The binder, an antibody Fv, covers a mix of strands and loops on a cupin domain-containing protein from Bacillales. Its heavy chain meets an acidic N-terminal strand, its light chain meets a loop near the C-terminus, and both reach a loop bearing tyrosine and histidine.

Target sequence, possibly one domain of the protein: MNEIVSEVNDHVVRLAVIEGDYHWHKHDDCDEAFFVLEGELYIDLDKKTVSLQPGDLFTIPAGVMHRTRSNQRTVNICFEKAVNEITGSKKETSL

Starting design: VH: EVQLVESGGGLVKPGGSLKLSCAASGFKVKLYGMSWVRQTPEKRLEWVAMIKVDKGKTYYPDSVKGRFTISRDNAKNTLYLQMSSLRSEDTAMYYCARIDKDGAFSYWGQGTLVTVSA VL: DIQMTQSPASQSASLGESVTITCLASQTIEYYLAWYQQKPGKSPQLLIYAADQRADGVPSRFSGSGSGTKFSFKISSLQAEDFVSYYCQQSYDTPWTFGGGTKLEIK

Computed backbone of the complex, before any changes:
């Protein structure tokens, strides 16, 4: 589950329910703030892993490679720019 | 609950025009990328248009570029596909779809049938 | 354009068996690969996104794997309702393209 649940000016709040490992990725033009509501979220970064318990907040800066992992059903919200799309082609033609 | 309902399909002669609508509920179309995908009588699925969140940028495959225009009316929460210069190969079931994580289409409408025949 | 070659075009199997469907991309699409199920007379439904992530509410007997150019979709312990059509789709680069589909038939 990954749904926009609120708008705040030019930003949105996304609600996600996740379990398992996700692929490494980055968002070049937008920071993402993660706030954990239930479960436990691991954020793997280049040289460290951050563990988030319910109530913990962590912001991934724009351009930083990361992936999320969870060993159990985990509910979090993301706060990010409204124009930061979770959709569309990863690759625009090489420019 | 997310719902997408297409309308406006029908029978049209080659060279004709048709405008499809997709009424969305349960989410705001302005906040998601949206797409039209068609399924031919041979059951092939073909992506035919996409509109992104950022500045409403649109994309088309060469097969429909210049003939099809995707647009949306955020106040009506509705997506459109304007089709012109229609050809027999445009005959298909046209689906409205929401673009979600990593370019997957997580919600589809029921489809509206477009038949292009002399 | 990225061509998606899906195989087999049709497959027979019995209840309780497992089947594997393959999609080959003409160039790397990293993990930008989705799998859809389509029942007769219905629109496609998302089963797998990002190559190996199950969509919400999808039973665990459906799984995906692969990266780069070769992708697999597996159904374990086939149920009667699984004997329908399946499609892969890449979203790495426009035009976004689908595989030709696989019709799964009960033996």
């Amino acid at each position: 589950m990954n749904e926009i649940v609120s708008e705040v000016n030019d930003h949105v709040v996304r609600l996600a329910v996740i379990e398992g490992d996700y692929h490494w990725h980055k968002h070049d033009d937008c920071d993402e703030a993660f706030f954990v509501l239930e479960g436990e979220l691991y954020i793997d970064l280049d040289k460290k892993t951050v563990s988030l318990q319910p109530g913990d907040l962590f912001t991934i800066p724009a351009g930083v490679m990361h992936r999320t992992r969870s060993n159990q059903r985990t509910v979090n919200i993301c706060f990010e720019k409204a124009v930061n799309e979770i959709t569309g082609s990863k690759k625009e033609t090489s420019l | 609950e997310v719902q997408l309902v297409e309308s406006g399909g029908g029978l049209v002669k080659p060279g004709g025009s048709l405008k499809l609508s997709c009424a969305a509920s349960g989410f705001k179309v302005k906040l998601y990328g949206m797409s039209w995908v068609r399924q031919t009588p041979e059951k092939r699925l073909e992506w035919v248009a996409m509109i992104k969140v950022d500045k409403g940028k649109t994309y088309y495959p060469d097969s429909v570029k210049g003939r099809f225009t995707i647009s949306r009316d955020n106040a009506k929460n509705t997506l459109y596909l304007q089709m012109s210069s229609l050809r027999s190969e445009d005959t298909a079931m046209y689906y409205c779809a929401r673009i979600d994580k990593d370019g997957a289409f997580s919600y589809w409408g029921q489809g509206t049938l477009v038949t292009v025949s002399a | 354009d990225i061509q998606m070659t899906q195989s087999p075009a049709s497959q027979s199997a019995s209840l309780g068996e497992s089947v594997t469907i393959t999609c080959l991309a003409s160039q790397t699409i990293e993990y930008y690969l989705a799998w859809y199920q389509q029942k007769p007379g219905k629109s496609p439904q998302l089963l797998i996104y990002a190559a190996d992530q199950r969509a919400d509410g999808v039973p665990s007997r459906f799984s995906g794997s692969g990266s780069g150019t070769k992708f697999s979709f597996k159904i374990s312990s086939l149920q009667a309702e699984d004997f329908v059509s399946y499609y892969c789709q890449q979203s790495y680069d426009t035009p976004w393209t689908f595989g030709g589909g696989t019709k799964l038939e009960i033996k």

All structures and outcomes here are computed, not measured. Residues are numbered sequentially along each chain, without an antibody scheme. Each variant is compared with the incumbent, the best design so far.

## Variant 1

Problem: Heavy-chain Leu31 rests against target Ile4 and Glu7, and heavy-chain Arg98 forms a salt bridge with target Glu3. How does L31Y+R98K compare with the starting design?

Solution: Its predicted affinity falls far short, with no reliable binding arrangement. Tyrosine may crowd the strand, or lysine may lack arginine's reach and hydrogen-bonding geometry.

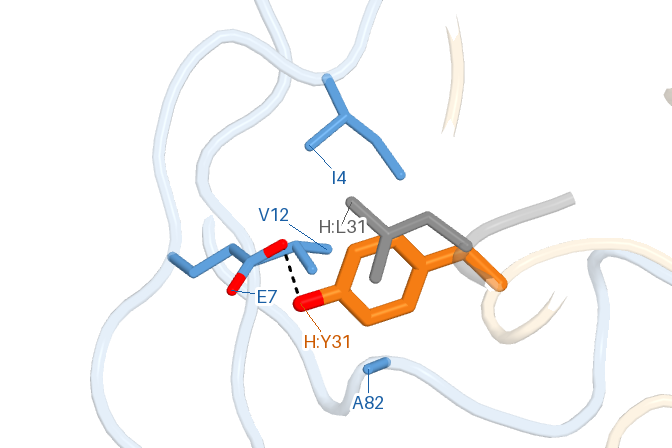
Heavy-chain L31Y near target Ile4 and Glu7, with the old side chain gray, the new one orange and target residues blue. Here and below, any dashes link polar atoms that lie close in one sampled model; the description keeps to bonds found in a majority of the models.

## Variant 2

Problem: Heavy-chain Val53 grazes target Ala82 and Val83, while light-chain Tyr31 leans on target His23. Weaker or stronger with V53A+Y31F?

Solution: Neither, by prediction, so the incumbent stays. Ala53 makes no lasting contact, and Phe31 still meets His23, suggesting that the tyrosine hydroxyl is dispensable.

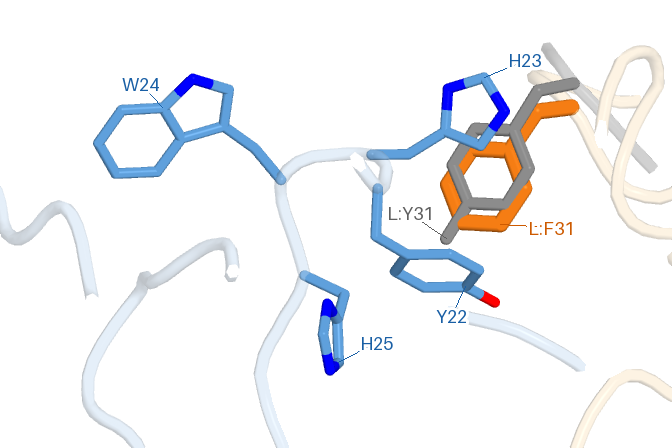
Light-chain Y31F beside target Tyr22, His23 and Trp24.

## Variant 3

Problem: Heavy-chain Leu31 contacts target Ile4 and Glu7. Light-chain Ala50 sits against target Tyr22 and hydrogen-bonds through its backbone to His23. Keep or cut L31Y+A50R?

Solution: Cut; predicted binding worsens greatly, and the model cannot place the binder dependably. L31Y is again a suspect, but arginine could also overfill the space beside Tyr22.

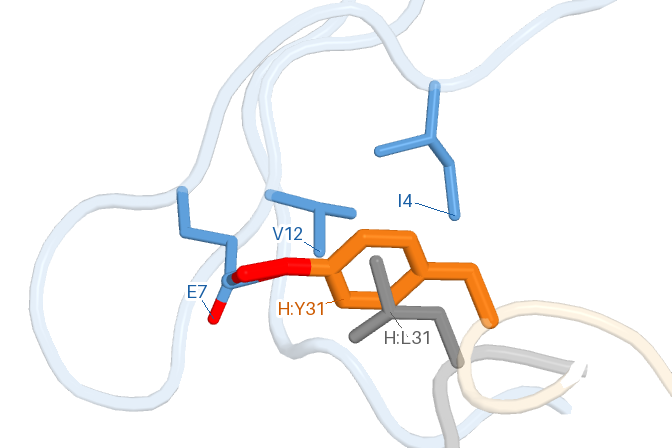
Heavy-chain L31Y with target Ile4, Glu7 and Val12.

## Variant 4

Problem: Light-chain Glu30 forms a salt bridge with target Lys90, which light-chain Tyr32 also touches. How does E30L+Y32F compare?

Solution: It closely matches the incumbent's predicted affinity and is not adopted. The binder shifts, leaving Leu30 brushing target Ser89 and Lys90, and Phe32 brushing Ser89 and Thr93. The salt bridge appears expendable.

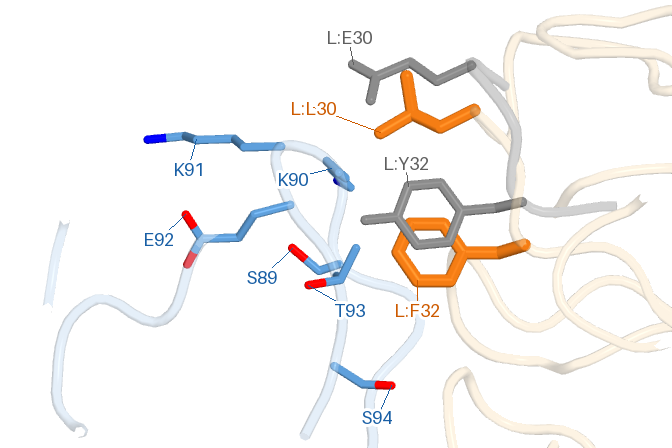
Light-chain E30L+Y32F along target Ser89 to Ser94.

## Variant 5

Problem: Heavy-chain Tyr32 hydrogen-bonds to target Glu3 and the Ile4 backbone, and lies against Ile4. Heavy-chain Asp54 skims target Val83. Weaker or stronger with Y32E+D54L?

Solution: Much weaker in the prediction, with the binder's placement uncertain. Glutamate removes the ring and would put negative charge near Glu3, a plausible cause, though D54L may contribute.

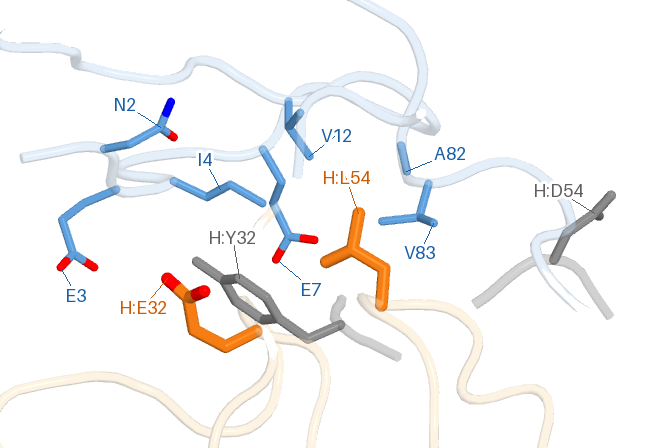
Heavy-chain Y32E+D54L with target Glu3, Ile4 and Val83.

## Variant 6

Problem: Heavy-chain Tyr32 holds target Glu3 and Ile4, while light-chain Asp93 lightly touches target Ser89, Lys91 and Thr93. What is the call on Y32N+D93W?

Solution: Cut; modelled binding drops sharply, and no trustworthy complex emerges. Neutral asparagine would not repel Glu3, so losing tyrosine's reach and ring may explain both results at this position. The bulky tryptophan could also interfere.

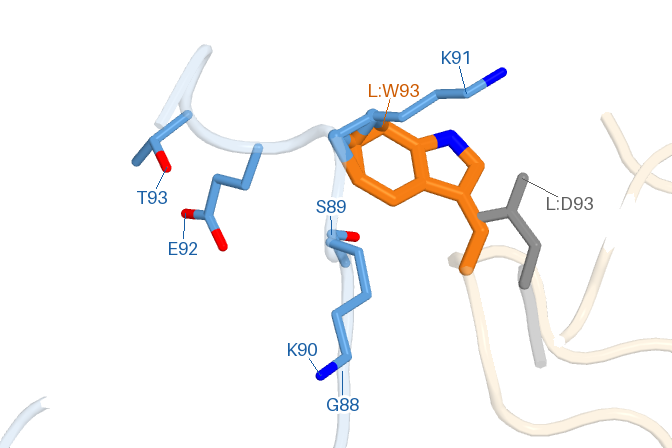
Light-chain D93W beside target Ser89, Lys91 and Thr93.

## Variant 7

Problem: Light-chain Glu30 and Tyr32 both contact target Lys90. How does E30M+Y32D fare against the incumbent?

Solution: Its predicted affinity is far lower, with no settled arrangement. Since variant 4 tolerates losing Glu30, suspicion falls on Asp32, whose charge might be poorly accommodated near target Glu92.

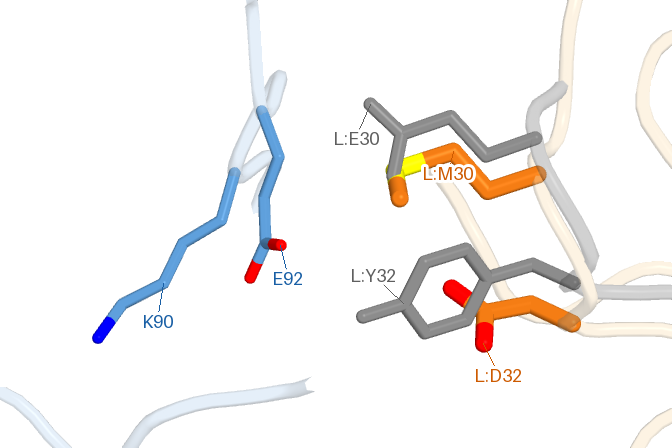
Light-chain E30M+Y32D with target Lys90 and Glu92.

## Variant 8

Problem: Heavy-chain Leu31 touches target Ile4 and Glu7, and heavy-chain Lys52 just reaches target Glu92. Weaker or stronger with L31E+K52Q?

Solution: Far weaker, as modelled, and the docking is unreliable. Both changes make the binder more negative near target glutamates. Together with the L31Y variants, this hints that position 31 prefers a compact hydrophobic residue.

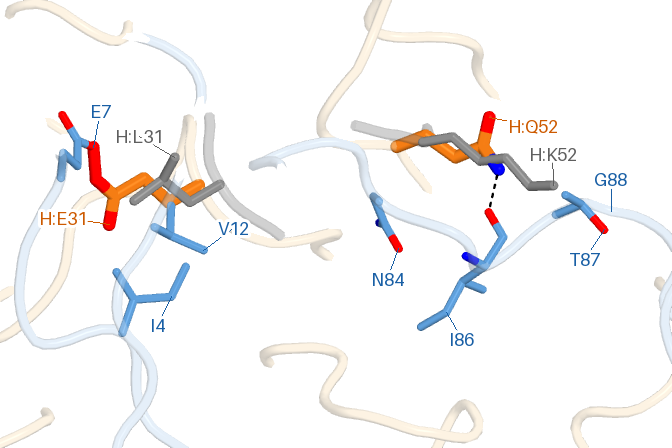
Heavy-chain L31E+K52Q with target Ile4, Glu7, Ile86 and Thr87.

## Variant 9

Problem: Heavy-chain Asp54 grazes target Val83, and light-chain Thr94 has no stable target contact. Keep or cut D54T+T94N?

Solution: Cut; predicted binding is much worse, and the binder finds no convincing position. The original contacts do not explain this.

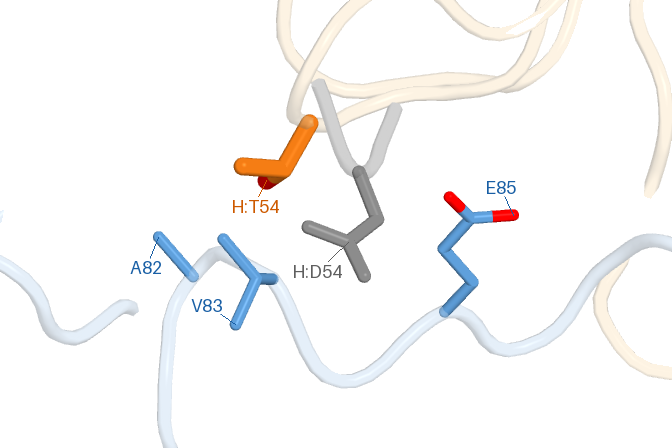
Heavy-chain D54T, laid onto the incumbent's pose, near target Ala82, Val83 and Glu85.

## Variant 10

Problem: Heavy-chain Asp102 hydrogen-bonds to target Tyr22 and, backbone to backbone, to Ile86. Light-chain Tyr92 lies against target Lys90, its backbone bonding to Ser89. How does D102I+Y92Q compare?

Solution: It falls well short in predicted affinity, without a dependable complex. Isoleucine's side chain cannot hydrogen-bond to Tyr22, and glutamine offers Lys90 no ring; either loss could matter.

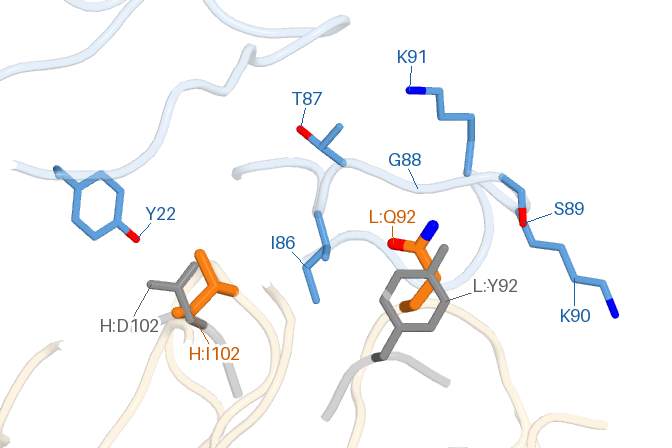
Heavy-chain D102I and light-chain Y92Q with target Tyr22, Ile86, Ser89 and Lys90.

## Variant 11

Problem: Light-chain Glu30 pairs with target Lys90, while light-chain Trp96 makes no persistent target contact. Weaker or stronger with E30D+W96Y?

Solution: Neither; predicted binding is about level, and the incumbent remains. The shorter Asp30 loses Lys90, while Tyr96 touches target Gly88 and hydrogen-bonds to its backbone. These effects may cancel, or both may be minor.

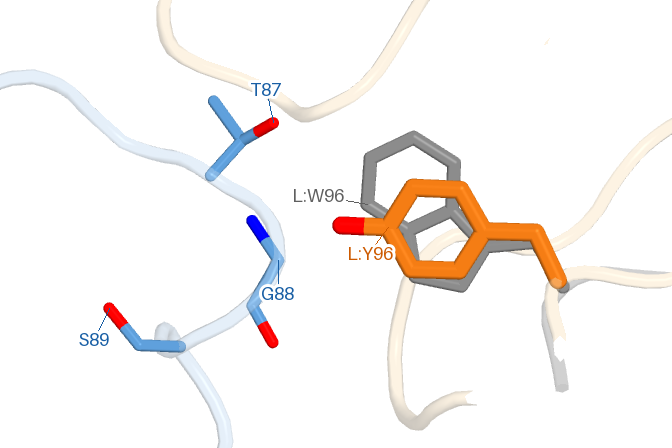
Light-chain W96Y beside target Thr87, Gly88 and Ser89.

## Variant 12

Problem: Heavy-chain Asp100 has no sustained target contact, whereas heavy-chain Asp102 bonds to target Tyr22 and Ile86. What is the call on D100A+D102R?

Solution: Cut; computed binding worsens severely, leaving the interface unresolved. Arginine probably cannot replace a short hydrogen-bond acceptor beside Tyr22, though Asp100 might also support the binder's loop.

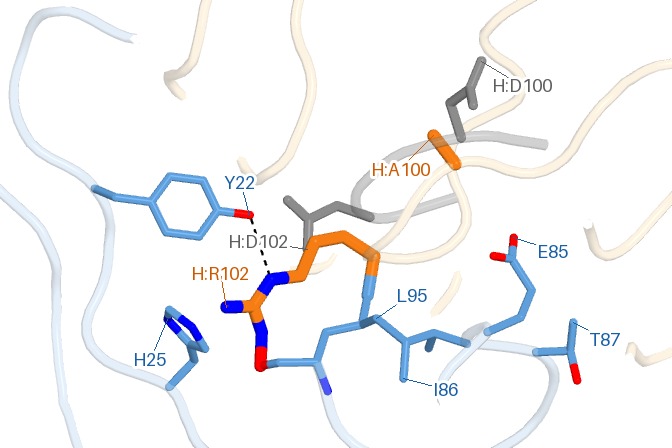
Heavy-chain D100A+D102R with target Tyr22, Glu85 and Ile86.

## Variant 13

Problem: Light-chain Asp52 hydrogen-bonds to target His23. Light-chain Gln53 bonds to the target's Asp21 backbone and touches Tyr22. How does D52N+Q53M compare?

Solution: It outperforms the incumbent in predicted affinity, and both changes carry forward. Asn52 takes over bonding to the Asp21 backbone, while Met53 lies against Gly20 and Tyr22. As the binder shifts, heavy-chain Asp102 gains packing against Tyr22, and light-chain Glu30 and Tyr92 lose their hold on Lys90. Less negative charge near Asp21 and more nonpolar contact probably help, though the changes are untested separately.

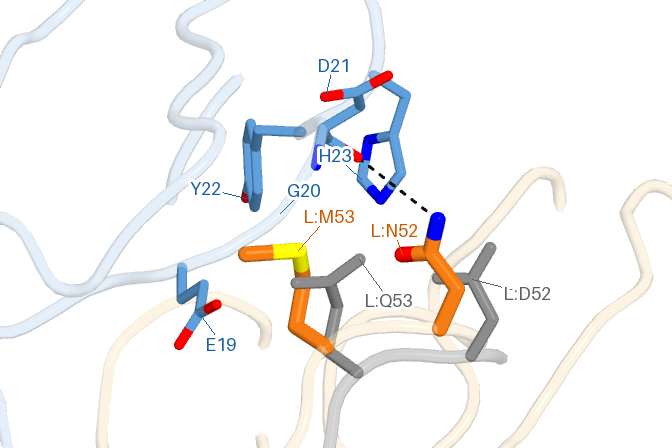
Light-chain D52N+Q53M along target Glu19 to His23.

## Variant 14

Problem: In the new incumbent, heavy-chain Asp102 touches and hydrogen-bonds to target Tyr22, while light-chain Ala50 only brushes Tyr22 and His23. Weaker or stronger with D102N+A50P?

Solution: Much weaker by prediction, with no credible placement. Asparagine keeps aspartate's size, so the charge may matter, consistent with the other changes at 102. Alternatively, proline may distort the light-chain loop.

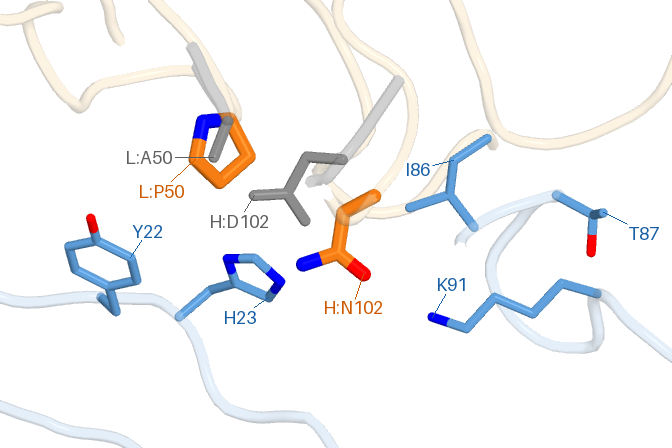
Heavy-chain D102N and light-chain A50P with target Tyr22 and His23.

## Variant 15

Problem: Heavy-chain Lys30 forms a salt bridge with target Glu7, and light-chain Tyr32 now hydrogen-bonds to the target's Thr87 backbone. Keep or cut K30R+Y32G?

Solution: Keep both; predicted binding improves greatly. Arg30 preserves the bridge, and Gly32 makes no lasting contact. The binder shifts: heavy-chain Lys101 gains contact with target Arg14 and a backbone-to-backbone bond with Thr87, light-chain Tyr92 settles against Ser89, and heavy-chain Tyr59 releases Glu92. Glycine may give the target's loop room without the charge that aspartate brings in variant 7, but arginine could share the credit.

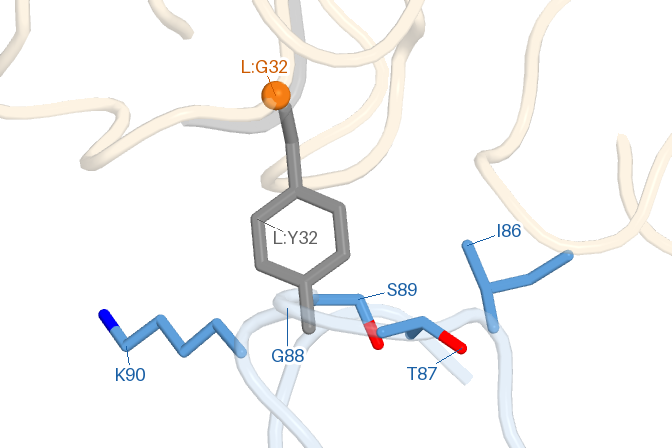
Light-chain Y32G beside target Ile86 to Lys90.

## What this target wants

The best design carries heavy-chain K30R and light-chain Y32G+D52N+Q53M. It is predicted to bind far better than the start, through a confidently modelled interface.

Final design: VH: EVQLVESGGGLVKPGGSLKLSCAASGFKVRLYGMSWVRQTPEKRLEWVAMIKVDKGKTYYPDSVKGRFTISRDNAKNTLYLQMSSLRSEDTAMYYCARIDKDGAFSYWGQGTLVTVSA VL: DIQMTQSPASQSASLGESVTITCLASQTIEYGLAWYQQKPGKSPQLLIYAANMRADGVPSRFSGSGSGTKFSFKISSLQAEDFVSYYCQQSYDTPWTFGGGTKLEIK

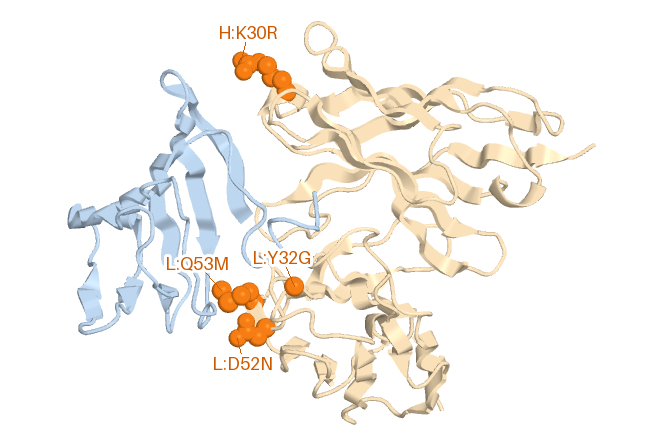
The final complex, with the target pale blue, the binder pale orange and side chains that differ from the start as orange spheres.

Along the target's N-terminal strand, the predictions favor positive charge: heavy-chain Lys28 and Arg30 for Glu7, and Arg98 for Glu3. Heavy-chain Leu31 and Tyr32 cover Ile4, with the tyrosine also bonding to Glu3.

Around target Tyr22, they favor a short acidic residue at heavy-chain 102, a small one at light-chain 50, and a neutral hydrogen-bond donor and flexible nonpolar residue at light-chain 52 and 53. Target His23 accepts either aromatic ring tried at light-chain 31.

The target's C-terminal loop appears to suit glycine at light-chain 32, with light-chain Tyr92 against Ser89 and Lys90. The final model adds salt bridges whose individual value is untested: heavy-chain Lys101 to target Glu32 and Glu80, despite nearby Arg14; heavy-chain Lys52 to Glu85; and light-chain Arg54 and Asp56 to Glu19 and Arg73, respectively.

The predictions discourage replacing heavy-chain Leu31, Tyr32, Asp54 or Asp102, or light-chain Ala50, and placing acids at heavy-chain 31 or at position 32 of either chain. Each warning comes from paired changes, so no single substitution is established as the cause.